# Minibinder design against a Nonomuraea 2,4'-dihydroxyacetophenone dioxygenase family protein

Target sequence: MHSSAQEELYLTASKVPWVPQGDGIYFKPLRINRRAGSWINLLKVQRAGRVNRHRHLGPVEAYVLEGSWRYLERDWVAKAGDFVFEADNDIHTLEVVGDAEMITLFSIHGPFEYLDDRDNIIGTETADSKLDRYVRHCEQFGIELAPIIF

Starting binder: DEEKEQIEKIVEVIKKQVSKGLGREPNKEEEKKIKRVAMTVFYFLYIFGPKFTPEKVKNFLKKQFGLSDELAEKAAKEIMKEYKEYEKRQKQ

Backbone model:
Amino acid sequence: MHSSAQEELYLTASKVPWVPQGDGIYFKPLRINRRAGSWINLLKVQRAGRVNRHRHLGPVEAYVLEGSWRYLERDWVAKAGDFVFEADNDIHTLEVVGDAEMITLFSIHGPFEYLDDRDNIIGTETADSKLDRYVRHCEQFGIELAPIIF
Amino acid sequence: DEEKEQIEKIVEVIKKQVSKGLGREPNKEEEKKIKRVAMTVFYFLYIFGPKFTPEKVKNFLKKQFGLSDELAEKAAKEIMKEYKEYEKRQKQ
């Protein structure tokens, strides 16, 4: 086992770029754990935006920093200061509510799969695909990587 | 692990040329930046492979440390040599 002291992270998040994900969705990676297949990011979704229907293969924790959103599959609205936990294999569609963009801290413990209306997999995101997006963005703009890759 | 070891090899290459450019050993903050840049170069090479050329490595080092063309080119050549050896070990 690696020493826990070697895995310590202190990060000034404002120095990490917002990386486009498409469709008015941006992520700011705070930790990418390739060995575990997990990652922690801030997610920013534009006003009236949506993260299309998808299944998380592992648990998800969320803490809302700004704005409000809901899962179409649930009867609650997450707003600034709220915490959300979803168990593994949860399927949801995130929709921003109100008249502002949302920013939420997500801790994601495994891949997630975008689904069509018949539950066919039409796309997948993993710790590795998030790493790829982050590195490509930084190379494009000449940005050094933050020490967030484990 | 092998990635961490390879990043440390890149650290030593950059540190050598940065020390020459400074005319002294790097201080603590400079060493932290060398480590971040070495990790960055490693992952640029990892993700882009041959598309992240020696010229791009050289130019990135010049941008990050203000190295002369000569010192940055020496670092880039050695980094590419070390990375090619790393790639061979990964394919075994």

All structures and binding effects here are computed, and only experiments could confirm them.

## 1. Tyr43Phe and Lys56Glu

The starting binder is the first template. Its Tyr43, on helix 2, hydrogen-bonds to target Arg34 and rests against Val135, Leu145 and Ile149. Its Lys56, on helix 3, forms a salt bridge with target Glu139.

The predicted change in binding for Tyr43Phe with Lys56Glu is a decrease. Phe43 keeps most of the nonpolar contact but has no hydroxyl for Arg34, while Glu56 puts a negative charge beside Glu139. Either could explain the loss.

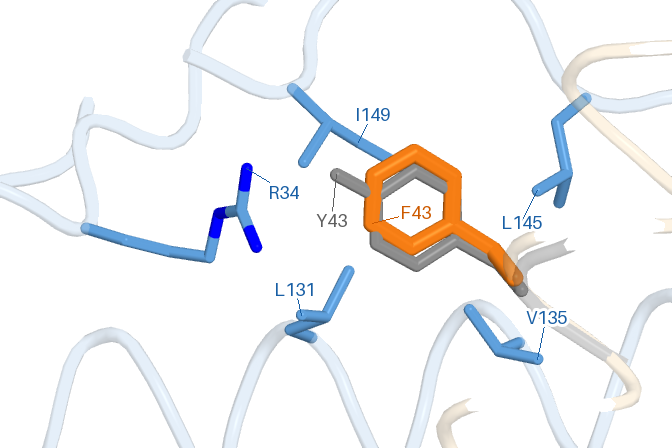
Tyr43Phe near target Arg34, Val135, Leu145 and Ile149, with the old side chain gray, the new one orange and target residues blue. In every panel, a dashed line is a polar contact in that particular model; the text counts only contacts that most of the models share.

## 2. Ile47His and Phe48Ala

At the end of binder helix 2, Ile47 lies against target Asp132, Val135 and Arg136, and Phe48 against Arg136 and Glu139.

When both replacements are introduced, the complex is predicted to be much weaker, and the candidate has no reliable placement. A polar histidine and a tiny alanine probably strip away too much nonpolar cover from the target helix.

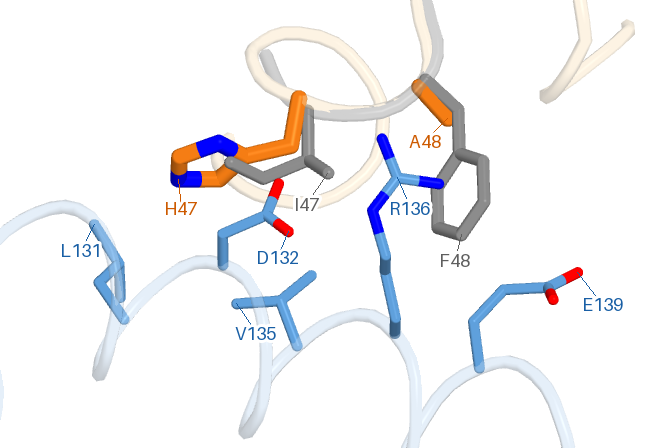
Ile47His and Phe48Ala laid onto the template's pose, beside target Asp132, Val135, Arg136 and Glu139.

## 3. Tyr43Ile and Phe44Tyr

Binder Tyr43 links target Arg34 to the nonpolar patch around Leu145. Next to it, Phe44 sits against target Val135, Cys138 and Glu139.

Predicted binding goes down with this pair. The binder shifts: Ile43 touches Arg34 without a hydrogen bond, and Tyr44 leaves Cys138 and Glu139 while reaching Leu145. Binder Arg36 also loses its salt bridge to target Glu144. The new shapes seem to fit the original seating poorly.

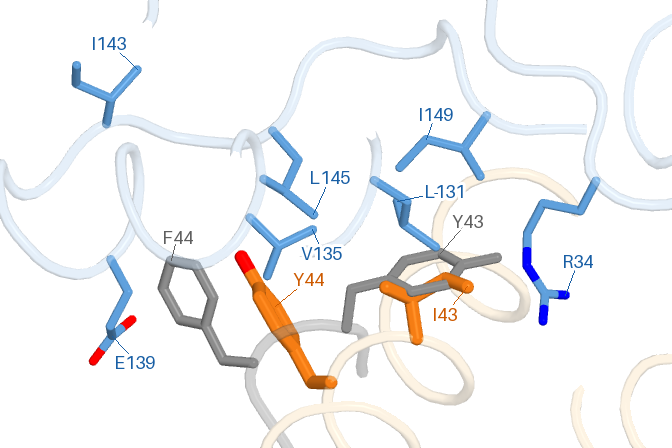
Tyr43Ile and Phe44Tyr among target Arg34, Leu131, Val135, Glu139, Leu145 and Ile149.

## 4. Met39Glu and Thr40Asp

Both positions on binder helix 2 face a target loop. Met39 touches Leu145 and Pro147, while Thr40 touches Glu144 and Leu145 and hydrogen-bonds to the Leu145 backbone.

Placed in the template, Met39Glu and Thr40Asp shift predicted binding very unfavorably, leaving no dependable model of the complex. Carboxylates are likely costly to bury against leucine and proline, and Glu144 may repel them.

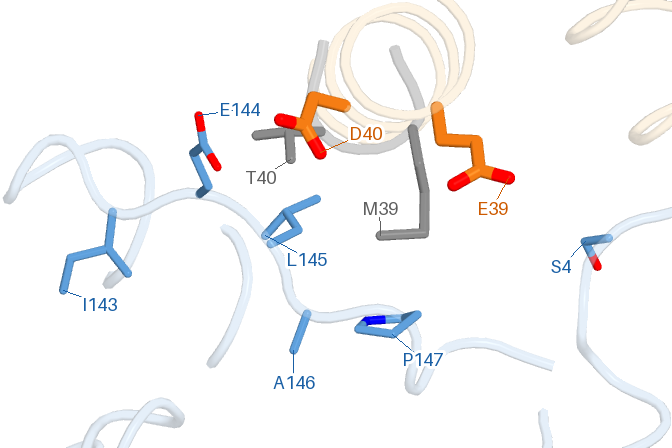
Thr40Asp and Met39Glu by target Glu144, Leu145 and Pro147.

## 5. Lys4Gln and Arg36Ser

Binder Lys4, on helix 1, has no lasting contact with the target. Arg36, on helix 2, leans on target Glu144 and forms a salt bridge with it.

These replacements yield a binder expected to grip the target more firmly, and it becomes the template. Gln4 stays clear of the target, and Ser36 only grazes Glu144 and Leu145, but binder Lys33 takes over the salt bridge. The smaller serine may make room for that pairing, although neither replacement is tested alone.

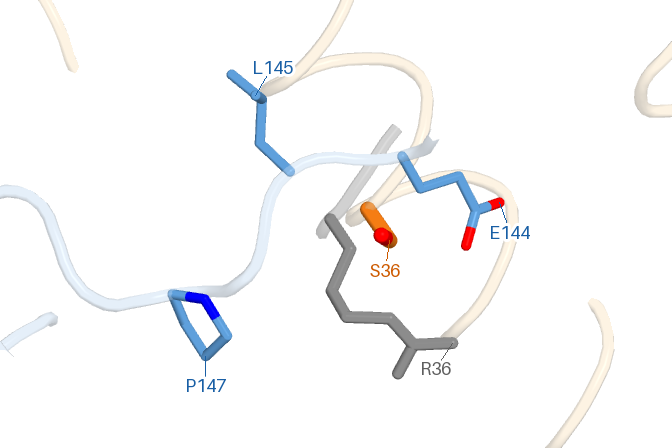
Arg36Ser beside target Glu144, Leu145 and Pro147.

## 6. Phe48Met and Gln64His

Binder Phe48 rests on target Arg136 and Glu139. Gln64, on helix 3, just brushes target Gly142 and Glu144.

With Phe48Met and Gln64His installed, the candidate is predicted to be a far superior binder, and both are carried into the template. Each new residue meets the same partners as the old one, so the contacts do not explain the gain. Flexible methionine may settle better along the Arg136 and Glu139 side chains, but His64 could also contribute.

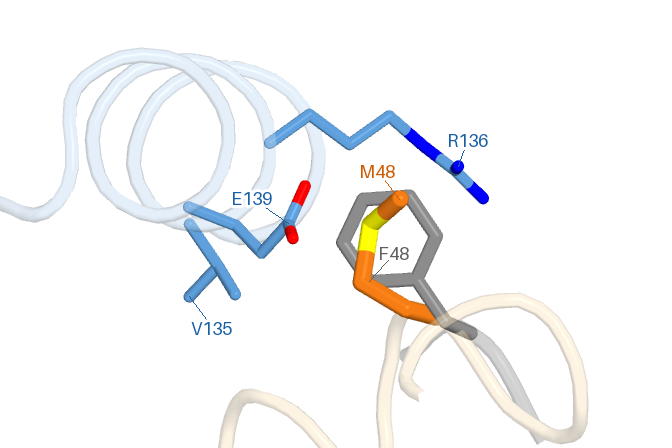
Phe48Met beside target Val135, Arg136 and Glu139.

## 7. Lys35Ala and Arg89Lys

Neither binder Lys35, on helix 2, nor Arg89, on helix 4, keeps up a contact with the target.

The computed change in binding is essentially none, and the template is kept. The new residues also stay off the target, which probably explains why they matter so little.

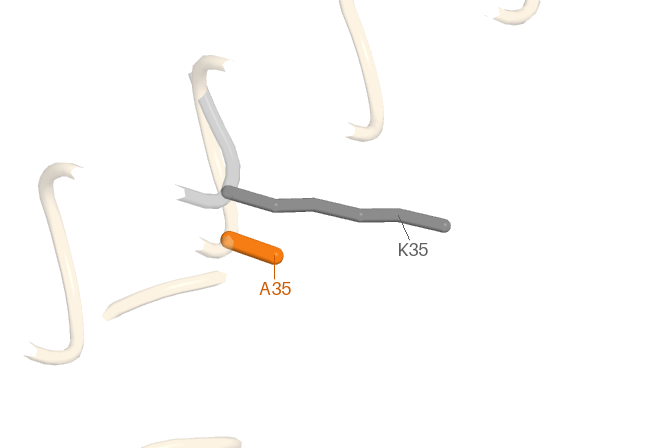
Lys35Ala, with no target residue close enough to be drawn.

## 8. Phe44His and Ile47Gln

In the current template, Phe44 touches target Val135, Cys138, Glu139 and Leu145. Ile47 covers target Leu131, Asp132, Val135 and Arg136.

With these replacements, the modelled complex is far weaker and has no trustworthy arrangement. Both new side chains are more polar, and burying them around Val135 would likely cost favorable contact with water for little return.

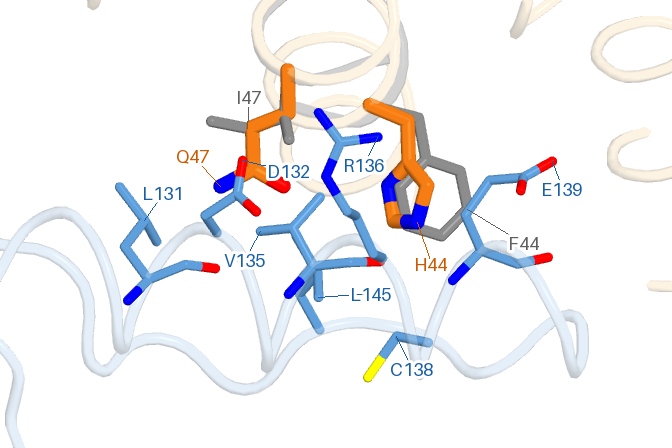
Ile47Gln and Phe44His laid onto the template's pose, near target Leu131, Val135, Cys138 and Leu145.

## 9. Val37Phe and Ile47Leu

On binder helix 2, Val37 touches target Glu144, while Ile47 spans the target helix from Leu131 to Arg136.

Predicted binding drops sharply. Leu47 keeps Leu131 and Val135 but lets go of Asp132 and Arg136. Phe37 hydrogen-bonds to Glu144 through its backbone, yet binder Lys33 loses its salt bridge there, and binder Lys63 its hydrogen bond to target Gly142. The bulky ring may disturb the fit at this loop, and leucine's different branching may suit the helix less well.

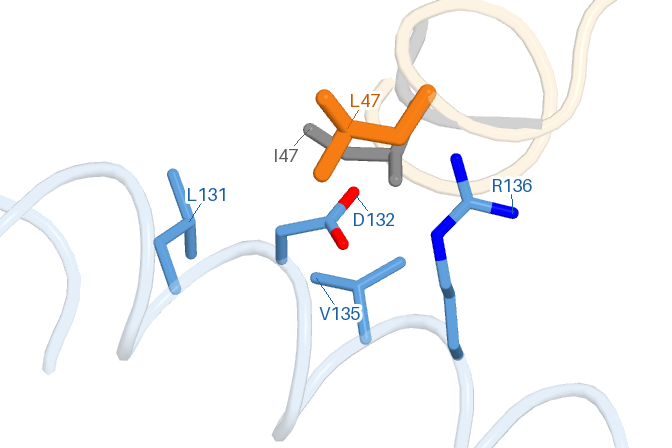
Ile47Leu against target Leu131, Asp132, Val135 and Arg136.

## 10. Tyr46Asp and Met48Ile

Binder Tyr46, on helix 2, now makes only glancing contact with target Arg34. Met48 lies along target Arg136 and Glu139.

Together, the replacements move computed binding in an unfavorable direction. Asp46 forms no lasting contact, despite a charge that could attract Arg34, and Ile48 keeps methionine's partners. The contacts explain little, though aspartate and the stiffer isoleucine both favor helices less than methionine does.

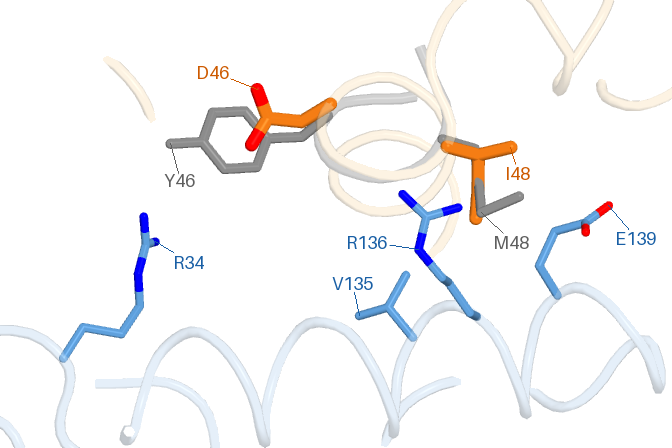
Met48Ile and Tyr46Asp with target Arg34, Val135, Arg136 and Glu139.

## 11. Met39Trp and Lys63His

Binder Met39 lies on target Leu145 and Pro147. Lys63, on helix 3, hydrogen-bonds to the backbone of target Gly142.

This candidate is expected to hold the target less firmly than the template. Trp39 adds contacts with target Gln6 and Ile149 and a hydrogen bond to the Ala146 backbone, and binder His64 bonds to target Glu144. His63, however, loses touch with the target. Either the Lys63 bond outweighs these additions or tryptophan fits less comfortably than its contacts suggest.

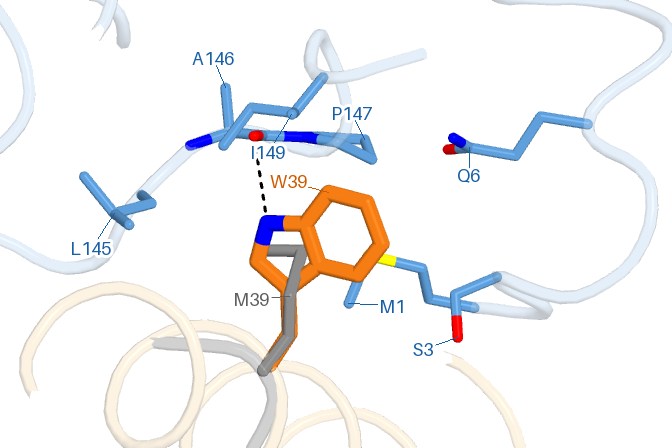
Met39Trp near target Gln6, Leu145, Ala146, Pro147 and Ile149.

## 12. Ile47Phe and Met48Leu

Binder Ile47 covers target Leu131, Asp132, Val135 and Arg136, and Met48 continues along Arg136 to Glu139.

With Ile47Phe and Met48Leu in place, the prediction is a far inferior binder. Phe47 loses Arg136, while Leu48 retains both partners. That small difference hardly accounts for so large a drop. Both residues remain nonpolar, which suggests that exact shape matters here.

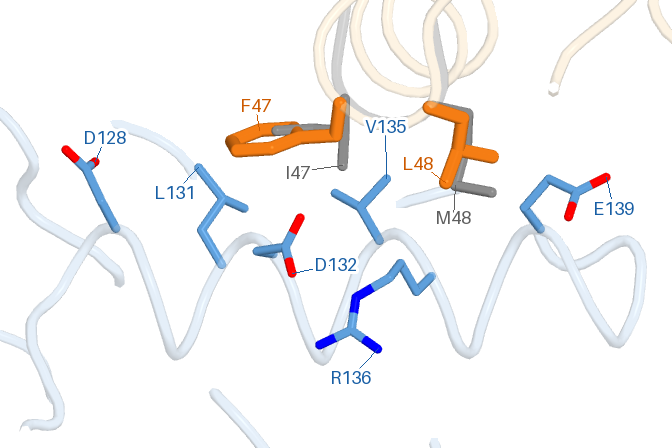
Ile47Phe and Met48Leu along target Leu131, Asp132, Val135, Arg136 and Glu139.

## 13. Met39Trp and Phe44His

Binder Met39 touches target Leu145 and Pro147, and Phe44 bridges from Leu145 to Val135, Cys138 and Glu139.

The predicted change in binding is a large decrease, with no convincing placement on the target. Trp39 still allowed a defined complex in candidate 11, whereas both His44 candidates lack one. This points to the polar ring at position 44, without isolating it.

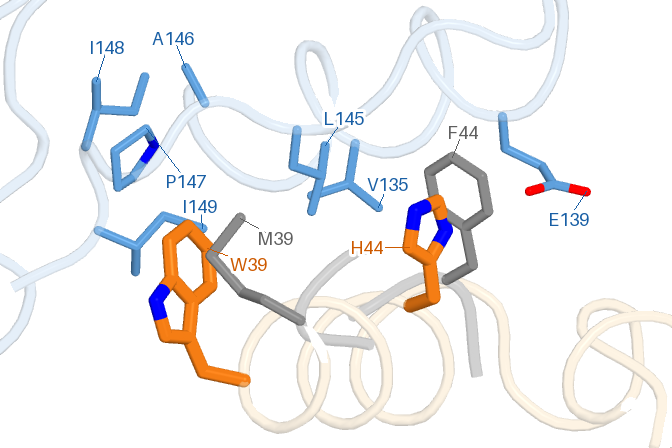
Phe44His and Met39Trp near target Val135, Glu139, Leu145 and Pro147.

## 14. Met39Leu and Tyr43Gln

Binder Met39 and Tyr43 share target Leu145. Met39 also reaches Pro147, while Tyr43 touches Ile149 and hydrogen-bonds to Arg34.

When both are replaced, the complex is predicted to be weaker. Leu39 has no steady contact, and Gln43 keeps only Leu145. Binder Glu3 also loses its salt bridge to target Arg34. Small gains elsewhere apparently cannot make up for the looser hold on this side.

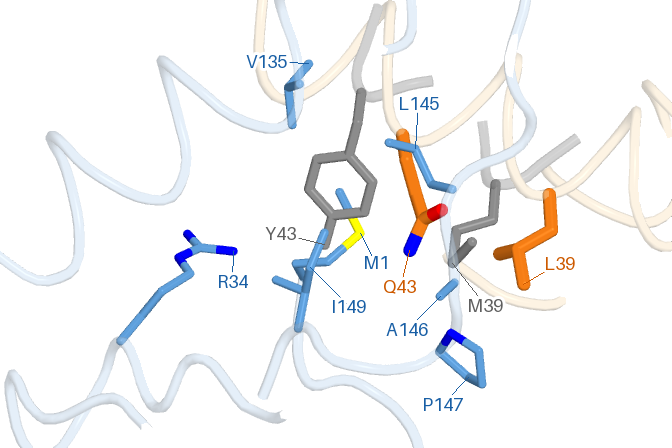
Tyr43Gln and Met39Leu near target Arg34, Leu145, Pro147 and Ile149.

## 15. Tyr43Met and Phe44Trp

Binder Tyr43 engages target Arg34, Leu145 and Ile149, and Phe44 nestles among target Val135, Cys138, Glu139 and Leu145.

Modelled binding goes down steeply. Met43 keeps Leu145 and Ile149 and adds Leu131, but gives up Arg34. Trp44 touches only Glu139, and binder Met39 slips off target Pro147. Tryptophan may be too large for the space phenylalanine fills.

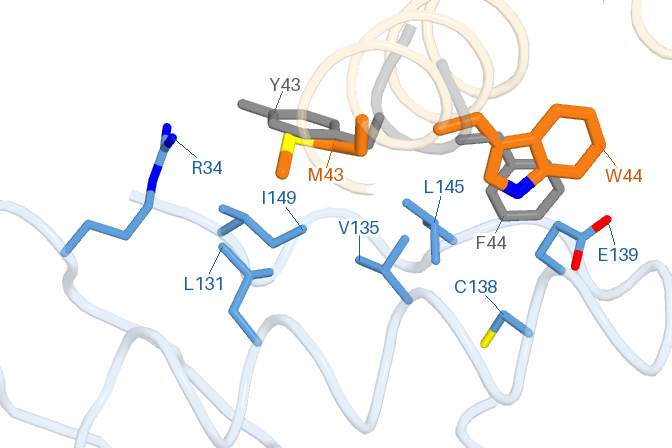
Tyr43Met and Phe44Trp among target Arg34, Val135, Cys138, Glu139, Leu145 and Ile149.

## 16. Met39Gln and Tyr43Ala

Between them, binder Met39 and Tyr43 cover target Leu145, Pro147 and Ile149, with the tyrosine also bonded to Arg34.

In the template, this pair shifts predicted binding unfavorably. Gln39 makes no persistent contact, and Ala43 scarcely reaches Val135 and Leu145. Exposing the nonpolar loop and losing the Arg34 hydrogen bond probably outweigh new contacts, such as that of binder Lys63 with the target Phe141 backbone.

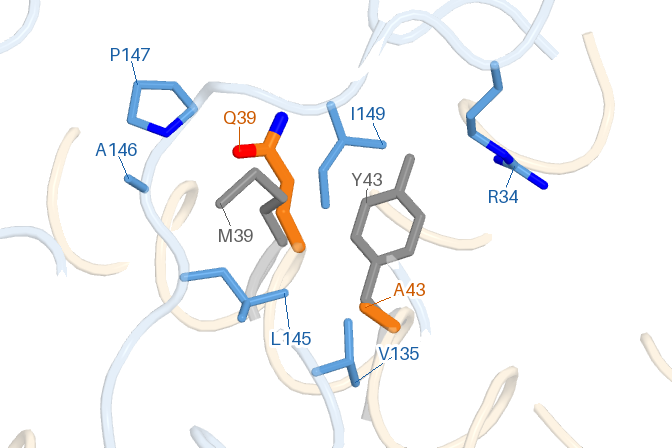
Tyr43Ala and Met39Gln near target Arg34, Val135, Leu145, Pro147 and Ile149.

## 17. Ser36Val and Met48Lys

In the current template, Ser36 touches and hydrogen-bonds to target Glu144. Met48 rests on target Arg136 and Glu139.

The resulting binder is computed to grip much less firmly. Val36 still touches Glu144 but cannot make serine's hydrogen bond, although binder His64 gains one. Lys48 forms a salt bridge with Glu139 while sitting close to the positive Arg136. Repulsion and partial burial of its charge may outweigh the new bridge.

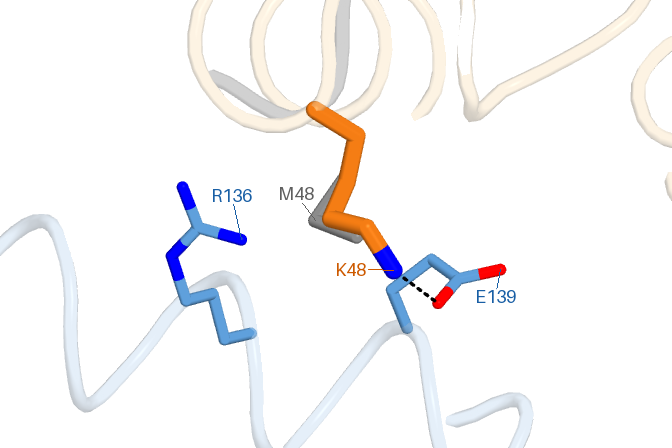
Met48Lys beside target Arg136 and Glu139.

## 18. Phe52His and Phe60Ser

Phe52, in the binder loop after helix 2, leans on target Glu139. Phe60, on helix 3, lies against target Gly142.

With both installed, the candidate is expected to be a much poorer binder. His52 hydrogen-bonds to Glu139, but Ser60 no longer reaches the target. An exposed hydrogen bond probably cannot repay the lost aromatic packing, and the rings may also support the binder's own fold.

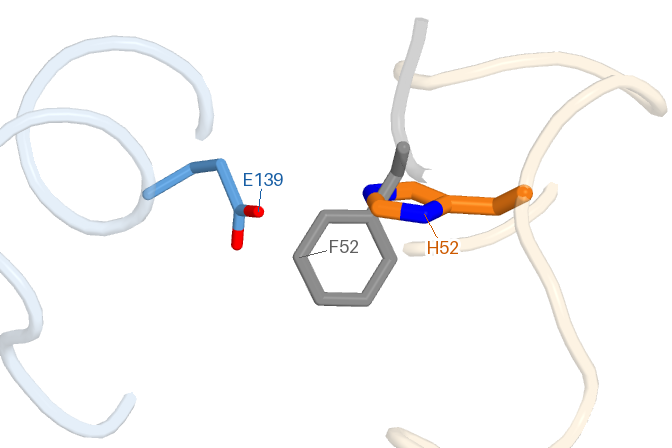
Phe52His beside target Glu139.

## The best design and what the target favors

Candidate 6 is the best overall, carrying Lys4Gln, Arg36Ser, Phe48Met and Gln64His. Its interface is modelled with confidence, and it is predicted to bind far better than the starting design.

Final binder: DEEQEQIEKIVEVIKKQVSKGLGREPNKEEEKKIKSVAMTVFYFLYIMGPKFTPEKVKNFLKKHFGLSDELAEKAAKEIMKEYKEYEKRQKQ

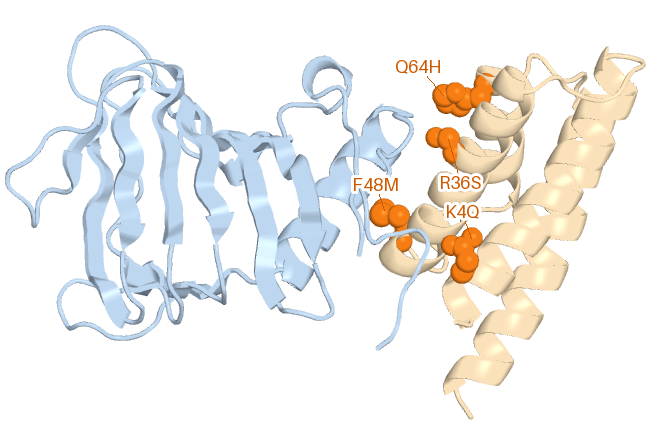
The whole final complex, with the target pale blue, the binder pale orange and side chains that differ from the start as orange spheres.

Because replacements come in pairs, preferences at single positions are inferences. The predictions favor a closely fitted nonpolar face on binder helix 2. Phe44 and Ile47 cover the target helix around Val135, and flexible, uncharged Met48 lies along target Arg136 and Glu139. Binder Met39 covers target Leu145 and Pro147, with Thr40 bonding to the Leu145 backbone. Position 43 suits tyrosine, which combines nonpolar packing with a hydrogen bond to target Arg34.

Around that face, the predictions favor complementary partners: binder Glu3 for target Arg34, Lys33 and a small Ser36 for Glu144, Lys56 for Glu139, and Lys63 for the Gly142 backbone. They also favor keeping the binder's aromatic Phe52 and Phe60.

They disfavor polar or charged replacements in the nonpolar face, acids near target Glu139 or Glu144, and larger rings at binder positions 44 and 47. Even similar nonpolar residues at 47 and 48 appear only in poorer candidates than the best, and an added contact does not by itself improve predicted binding.